Side-chain swaps in a minibinder against a bacterial pyrophosphokinase

The target is 2-amino-4-hydroxy-6-hydroxymethyldihydropteridine pyrophosphokinase from Oceanospirillaceae.

Target sequence: MMNYYLIGLGSNIQPERNITMARKEIAQHVDILNHSPVLINPPCGHTFQFTFHNQILLIHSLQTATDLKAVFEAIEVRLGREAKCPERRFKDRPIDIDILTQANTAKDALSTALKETYNQTIMQDWKIATAY

Starting binder sequence: QSAAERRFHELTQQQQEVSAEFDASESEADRKRKKAELLALLRQMKEVAEGNEGLRRRVNVKARFLREMYGVDVDEDQ

Co-folded model of the target and the binder:
């Protein structure tokens, strides 16, 4: 059964707070087995003041990927309403929660190639993912 | 949310912290100590899950994960 997932978290609005709150909300619905370090992209010299944080969770759930997507979308909405600046960033979300992969085992989930460069960077630095 | 569920979540947080320390360790002796800490946490989770089928299934998932990734095997002491 494909009950193991990698879940991507991303935030550029109050990212420490929103990533922490997202993990807390997600833990109420699934089993979080481990989480990566947070990747922080500091501003370049001319960039905006908002840094981007990314993190990957290894989870287990008996829910389908479709049901989990609905759960995660509901969390995204709740955290968007609670962010200090939701009205200033109508197009932006304070948090993105994405299903990156699904697998039969934790090791298979951790071994799956990911599409986005920032997620690839996380997997290269994440000790549990590189230890096999 | 029951007291057992609150305790299970607390143990899960502790397990994640010890797992991160194991993963970051450069010392075989320290990794052995962290493995023993993970075993102790798993045993506490099993106790908390007694009489609770939902928690028991969740603890079994963690037991498989900890065995696969850290070599933790609670059954060797039985």
């Amino acid at each position: 059964m494909m009950n193991y997932y990698l879940i991507g978290l991303g935030s550029n609005i109050q990212p420490e707070r929103n990533i922490t709150m997202a993990r807390k909300e997600i833990a109420q619905h699934v089993d979080i087995l481990n989480h990566s370090p947070v990747l922080i992209n500091p501003p370049c010299g001319h960039t905006f003041q908002f840094t981007f944080h990314n993190q990957i969770l290894l989870i287990h759930s008996l829910q389908t990927a479709t049901d989990l997507k609905a759960v995660f979308e509901a969390i995204e909405v709740r955290l968007g309403r609670e962010a200090k600046c939701p009205e200033r960033r109508f197009k932006d979300r304070p948090i993105d929660i994405d299903i990156l992969t699904q697998a039969n085992t934790a090791k298979d989930a951790l071994s799956t190639a990911l599409k986005e460069t920032y997620n690839q960077t996380i997997m290269q630095d994440w000790k549990i993912a590189t230890a096999y | 949310q029951s007291a057992a569920e609150r305790r299970f979540h607390e143990l899960t947080q502790q397990q994640q912290e010890v797992s991160a320390e194991f993963d970051a360790s450069e010392s075989e002796a320290d990794r052995k100590r962290k493995k023993a800490e993970l075993l102790a946490l798993l045993r506490q989770m099993k106790e908390v899950a007694e009489g609770n089928e939902g928690l028991r299934r969740r603890v079994n998932v963690k037991a498989r994960f900890l065995r696969e990734m850290y070599g933790v095997d609670v059954d060797e002491d039985q």

All structures and outcomes here are computational predictions, not laboratory measurements.

Introducing Val61Ile and Phe65Leu into the binder's third helix is predicted to lower binding sharply. In the starting design, Val61 rests against target His60, and Phe65 against target Leu33, Leu58, Ala106 and Ile128. Leucine may be too small for that hydrophobic patch, but the variant has no reliable pose to show it.

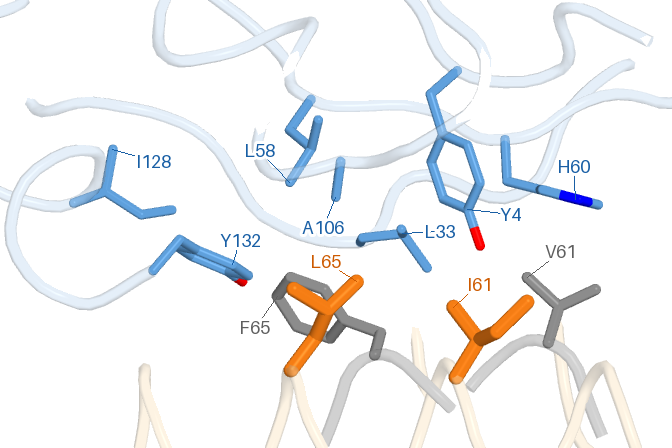
Phe65Leu and Val61Ile near target Leu33, Leu58 and His60, with old side chains gray, new ones orange and target residues blue. Dashes in these pictures mark polar contacts in a single prediction; the text follows the consensus of the predictions, so the two can differ.

The Val61Gln, Phe65Leu variant is also expected to lose much of its affinity. It removes the same ring and puts a polar amide where valine meets target His60. The pose is again uncertain, and the starting design is kept.

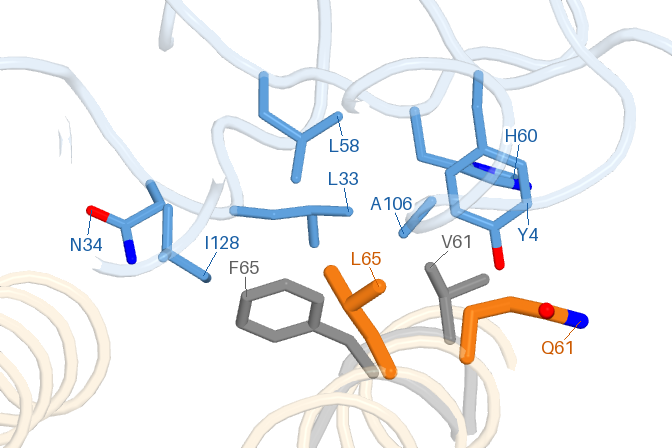
Phe65Leu and Val61Gln, overlaid on the earlier pose, near target Leu33, Leu58 and His60.

Arg58Lys with Glu68Leu, both in helix 3, is predicted to be strongly affinity-reducing. Binder Arg58 forms a salt bridge with target Asp31, while Glu68 only grazes target Lys107. Lysine keeps the positive charge and leucine removes a negative one, but without a dependable pose the loss is unexplained.

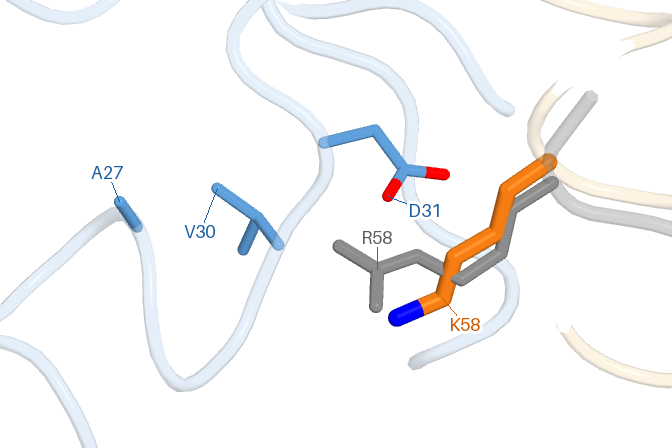
Arg58Lys near target Ala27, Val30 and Asp31.

Introducing Val61Tyr and Glu68Asp is predicted to weaken binding greatly. A bulky ring replaces the valine beside target His60, and the acid near target Lys107 becomes shorter. The variant cannot be placed with confidence, leaving either swap as a possible cause.

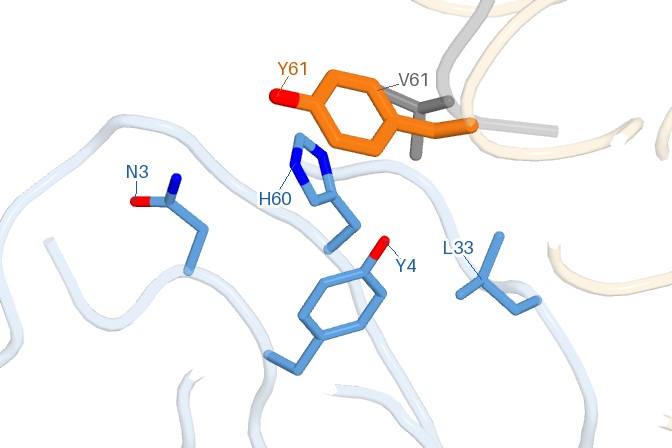
Val61Tyr near target Tyr4, Leu33 and His60.

The Gln15Glu, Ser19Arg variant, altered in helix 1, shows a large predicted loss of affinity. Position 15 loses its faint contact with target Leu33. Arg19 hydrogen-bonds to the Leu33 backbone, whereas serine only brushed target Asn34. Despite some gains along helix 3, binder Gln16 loses its bond to the target Ile32 backbone, and Asp23 and Arg58 lose packing, which may outweigh the new bond.

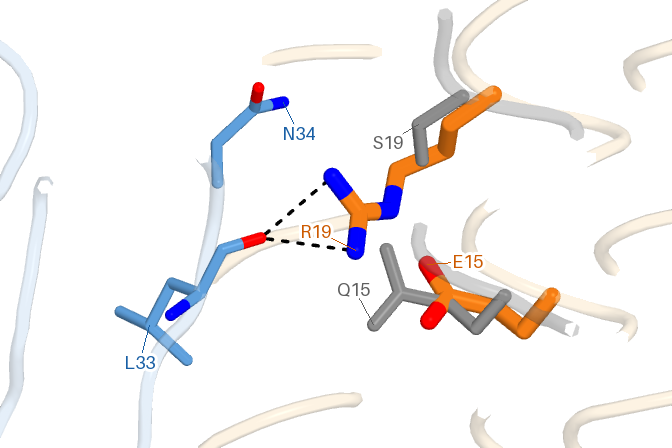
Ser19Arg and Gln15Glu near target Leu33 and Asn34.

Arg58Gln with Arg64Lys is predicted to be affinity-reducing. The neutral Gln58 still lies against target Asp31 but cannot form the salt bridge. Position 64, also in helix 3, remains marginal to target Tyr4, so the lost charge pair is the likelier cause.

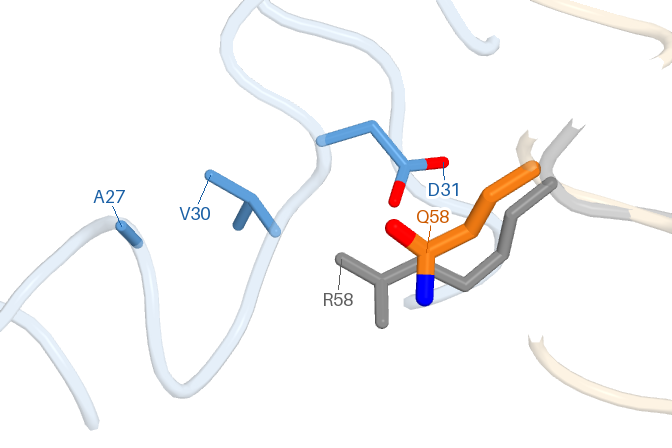
Arg58Gln near target Ala27, Val30 and Asp31.

Introducing Ser19Gln and Met69Ile is predicted to raise binding, and this variant becomes the best design so far. Glutamine reaches farther than serine and hydrogen-bonds to the backbone of target Leu33, on an interface strand. In helix 3, Ile69 keeps methionine's packing against target Lys107 and Ile128 and adds Ala106. Either gain could offset the loss of binder Asp23's packing and of Lys62's bond to the target Ile32 backbone.

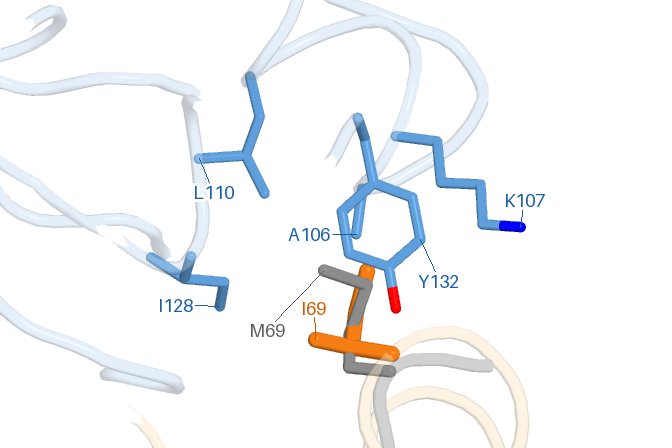
Met69Ile near target Ala106, Lys107 and Ile128.

The Asp23Leu, Lys34Leu variant is expected to lose affinity relative to this new best. In helix 1, Leu23 packs against target Lys127 and Ile128, which aspartate only skims. Binder position 34, in helix 2, has no stable target contact either way. The added packing does not explain the decline, though removing an acid near Lys127 could contribute.

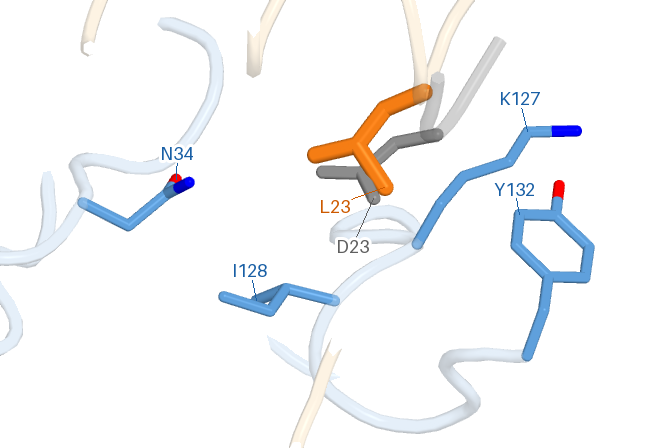
Asp23Leu near target Asn34, Lys127 and Ile128.

Arg58Lys with Phe65Leu is computed to be strongly affinity-reducing. Lys58 preserves the salt bridge to target Asp31, but Leu65 holds only target Leu33, giving up Leu58 and Ala106. Binder Val61 and Ile69 gain packing on target Leu33 and Leu110, respectively, without rescuing the design. The pattern suggests that the ring's breadth matters, although neither swap is tested alone.

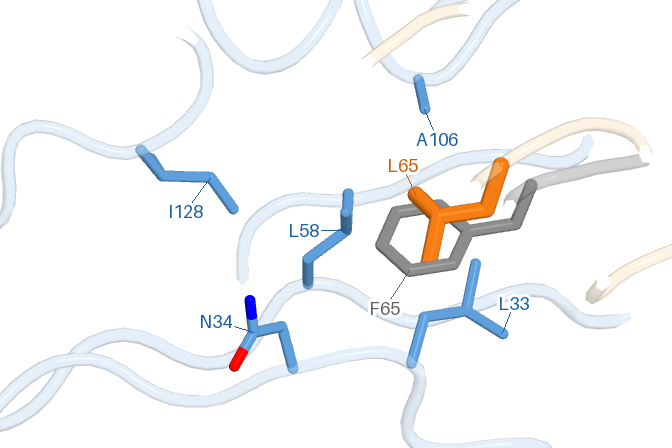
Phe65Leu near target Leu33, Leu58 and Ala106.

Introducing Phe65Arg and Glu68Gln is predicted to cut binding severely. Position 68 loses its charge at the edge of the site, near target Ala106 and Lys107. No credible pose emerges, but a charged arginine is plausibly a poor match for the target leucines that Phe65 covers.

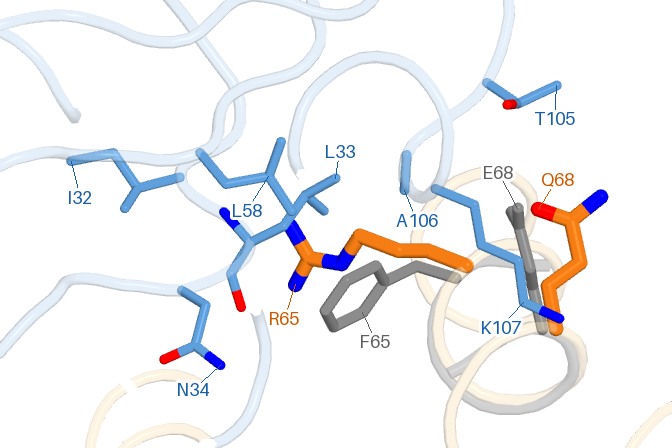
Phe65Arg and Glu68Gln, overlaid on the earlier pose, near target Leu33, Leu58 and Lys107.

The Gln19Met, Val61Phe variant is predicted to keep roughly the affinity of the best design so far, and is not carried forward. Methionine cannot make the side-chain hydrogen bond to target Leu33, while Phe61 retains the contact with target His60. Binder Asp23 gains packing on target Lys127 and Tyr132, and Tyr70 on Tyr132, which may compensate. Bulk at position 61 thus seems tolerable in this setting.

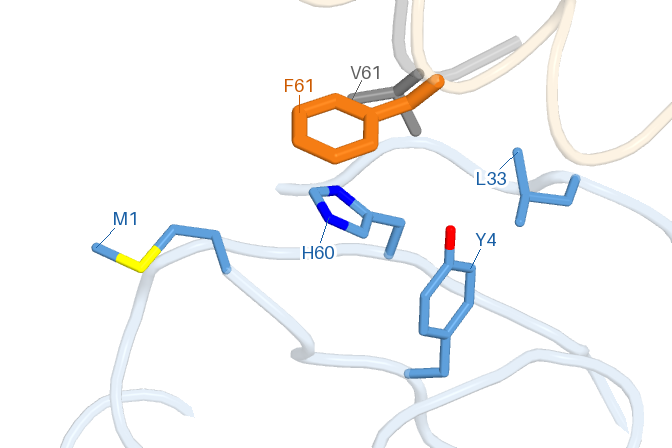
Val61Phe near target Tyr4, Leu33 and His60.

Arg58Thr with Glu68Gln is classed by prediction as affinity-reducing. Thr58 hydrogen-bonds to target Asp31 and packs against it, and Gln68 settles against target Lys107. As with glutamine at position 58, a neutral contact appears not to replace the salt bridge.

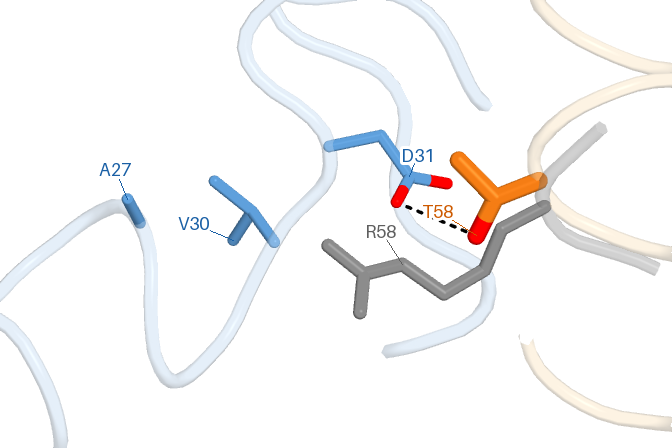
Arg58Thr near target Ala27, Val30 and Asp31.

Introducing Lys62Val and Glu68Trp in helix 3 is predicted to lower binding substantially. Position 62 trades a glancing contact with target Ile32 for one with Leu33, and position 68 trades target Ala106 and Lys107 for an equally faint touch on Tyr132. Neither hydrophobic side chain finds real packing, but these small contact changes do not account for so large a loss.

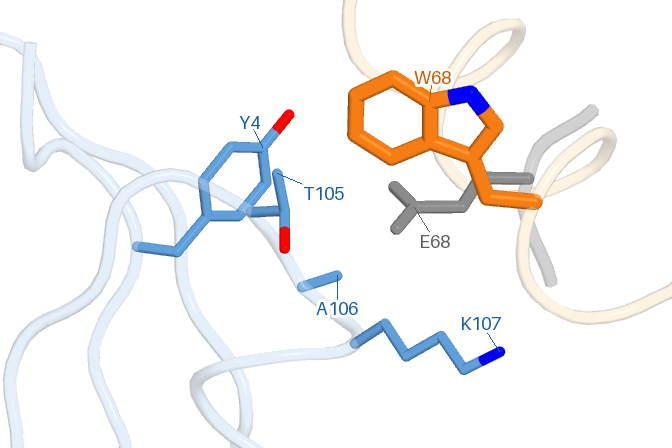
Glu68Trp near target Tyr4, Ala106 and Lys107.

The Asp23Glu, Phe65Leu variant is expected to lose a great deal of affinity, and its pose is unreliable. It lengthens the acid near target Lys127 and shrinks the side chain over target Leu33 and Leu58. Every variant containing Phe65Leu has fared much worse, whatever the accompanying swap.

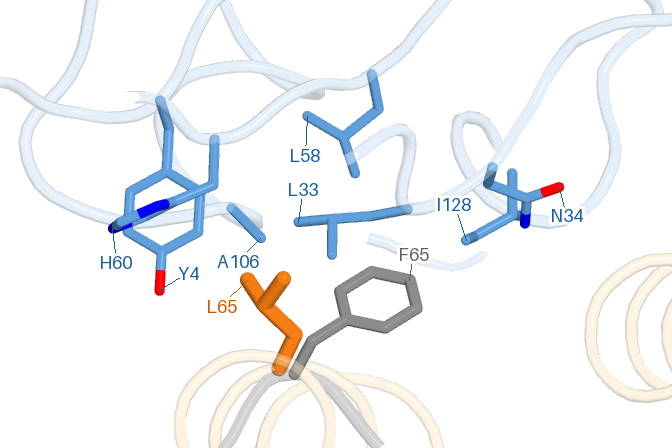
Phe65Leu, overlaid on the earlier pose, near target Leu33, Leu58 and Ala106.

Val61Ala with Glu68Arg is predicted to be strongly affinity-reducing. Alanine offers target His60 less surface, and arginine brings a like charge near target Lys107. Both could hurt, but there is no trustworthy pose to confirm either effect.

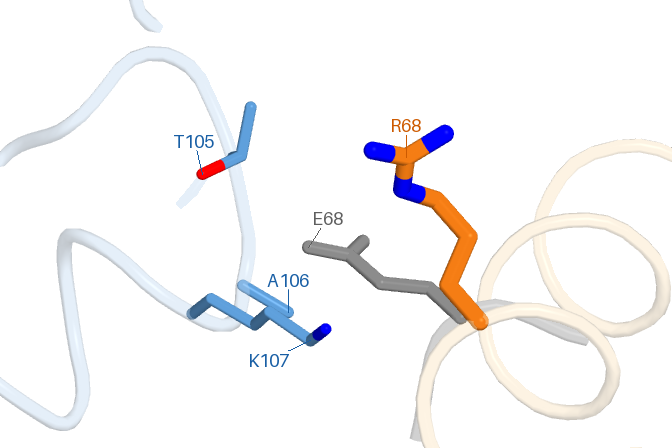
Glu68Arg, overlaid on the earlier pose, near target Thr105, Ala106 and Lys107.

Introducing Asp23Gln and Ile69Glu is predicted to reduce binding. Gln23 gains a hydrogen bond to target Asn34, but Glu69 abandons the packing on target Ala106, Lys107 and Ile128 and merely grazes Tyr132. The binder shifts: its Arg58 and Lys62 gain bonds to the target backbone, while Gln16 loses its bond to target Ile32. Position 69 seems to need a nonpolar side chain, even beside a lysine.

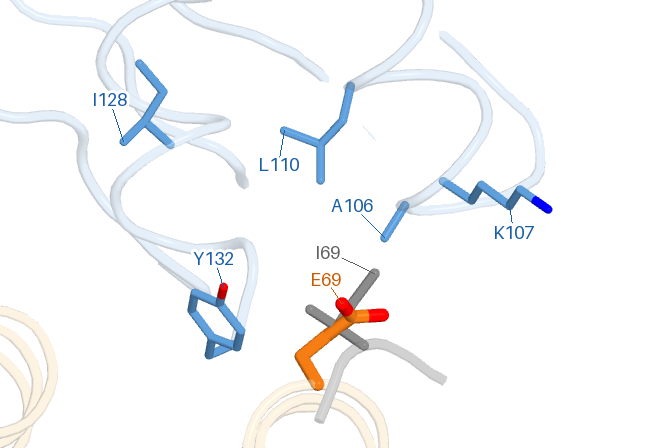
Ile69Glu near target Ala106, Lys107, Ile128 and Tyr132.

The Lys32Gln, Ile69Leu variant is predicted to gain affinity and becomes the best design so far. Binder position 32, in helix 2, makes no lasting target contact before or after. Leu69 keeps target Lys107 and Ile128, although both it and Phe65 release Ala106. Binder Asp23 now packs against target Lys127 and Tyr132, and Val61 against target Leu33. Leucine's different branching may let the helices seat better, but a contribution from Gln32 cannot be excluded.

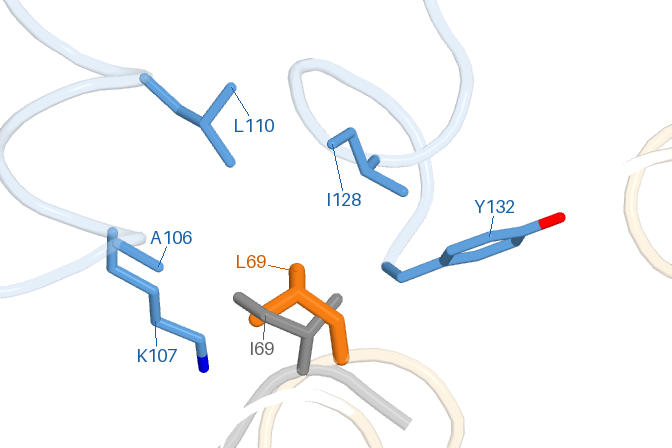
Ile69Leu near target Ala106, Lys107, Ile128 and Tyr132.

Asp23Glu with Tyr70Phe is computed to be strongly affinity-reducing. Glu23 keeps a backbone hydrogen bond with target Lys127 and gains a bond to Asn34, but loses aspartate's packing and its bond to target Tyr132. In helix 3, Phe70 retains target Ile128 but lacks the hydroxyl that bonded to Asn34, and it also leaves Tyr132, as does binder Phe22. Losing this cluster around the target's C-terminal tyrosine probably explains the drop.

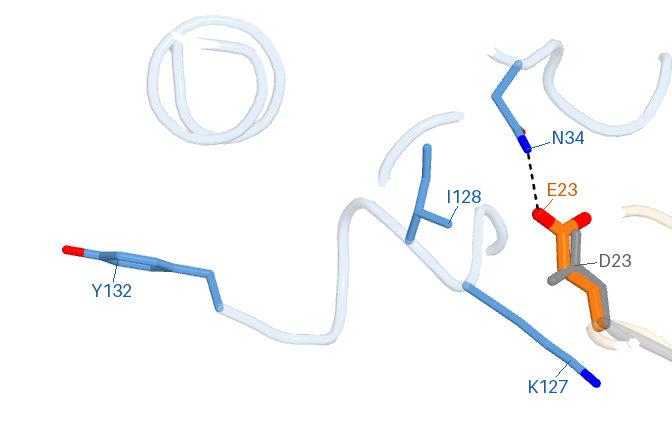
Asp23Glu near target Asn34, Lys127, Ile128 and Tyr132.

The best design overall comes from the Lys32Gln, Ile69Leu step and differs from the start by Ser19Gln, Lys32Gln and Met69Leu. Its interface is modelled with confidence, and its predicted binding is far better than the starting design's.

Final binder sequence: QSAAERRFHELTQQQQEVQAEFDASESEADRQRKKAELLALLRQMKEVAEGNEGLRRRVNVKARFLRELYGVDVDEDQ

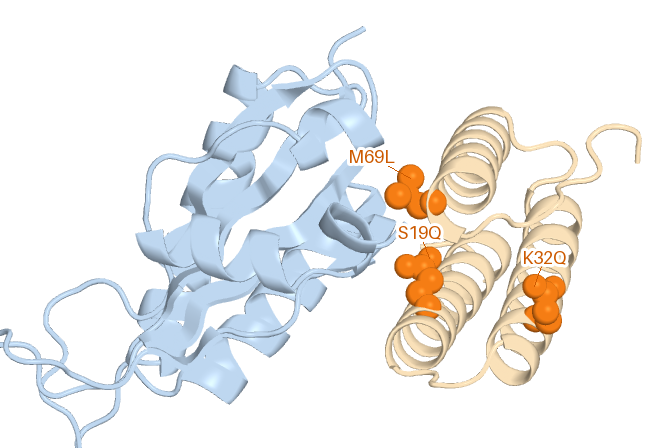
The final complex, with the target pale blue, the binder pale orange and side chains that differ from the start as orange spheres.

Because the swaps come in pairs, the preferences at single positions are inferences. Along binder helix 3, the predictions favor a broad aromatic ring at 65 over target Leu33, Leu58 and Ile128, and an aliphatic side chain at 69, with leucine in the best design, against target Lys107 and Ile128. They favor arginine at 58 for the salt bridge to target Asp31, and tyrosine at 70, whose hydroxyl reaches target Asn34. Valine at 61 suits target Leu33 and His60, and phenylalanine appears tolerated there. Along helix 1, they favor glutamines at 16 and 19 to bond to the backbone of target Ile32 and Leu33, and a short acid at 23 against target Lys127 and Tyr132.

The predictions argue against a smaller or charged residue at 65, an acid at 69, a neutral residue at 58, and swaps that loosen the hold on target Tyr132. Binder Glu68 also seems best left alone: its contacts are slight, yet every variant that replaces it is predicted to bind less well.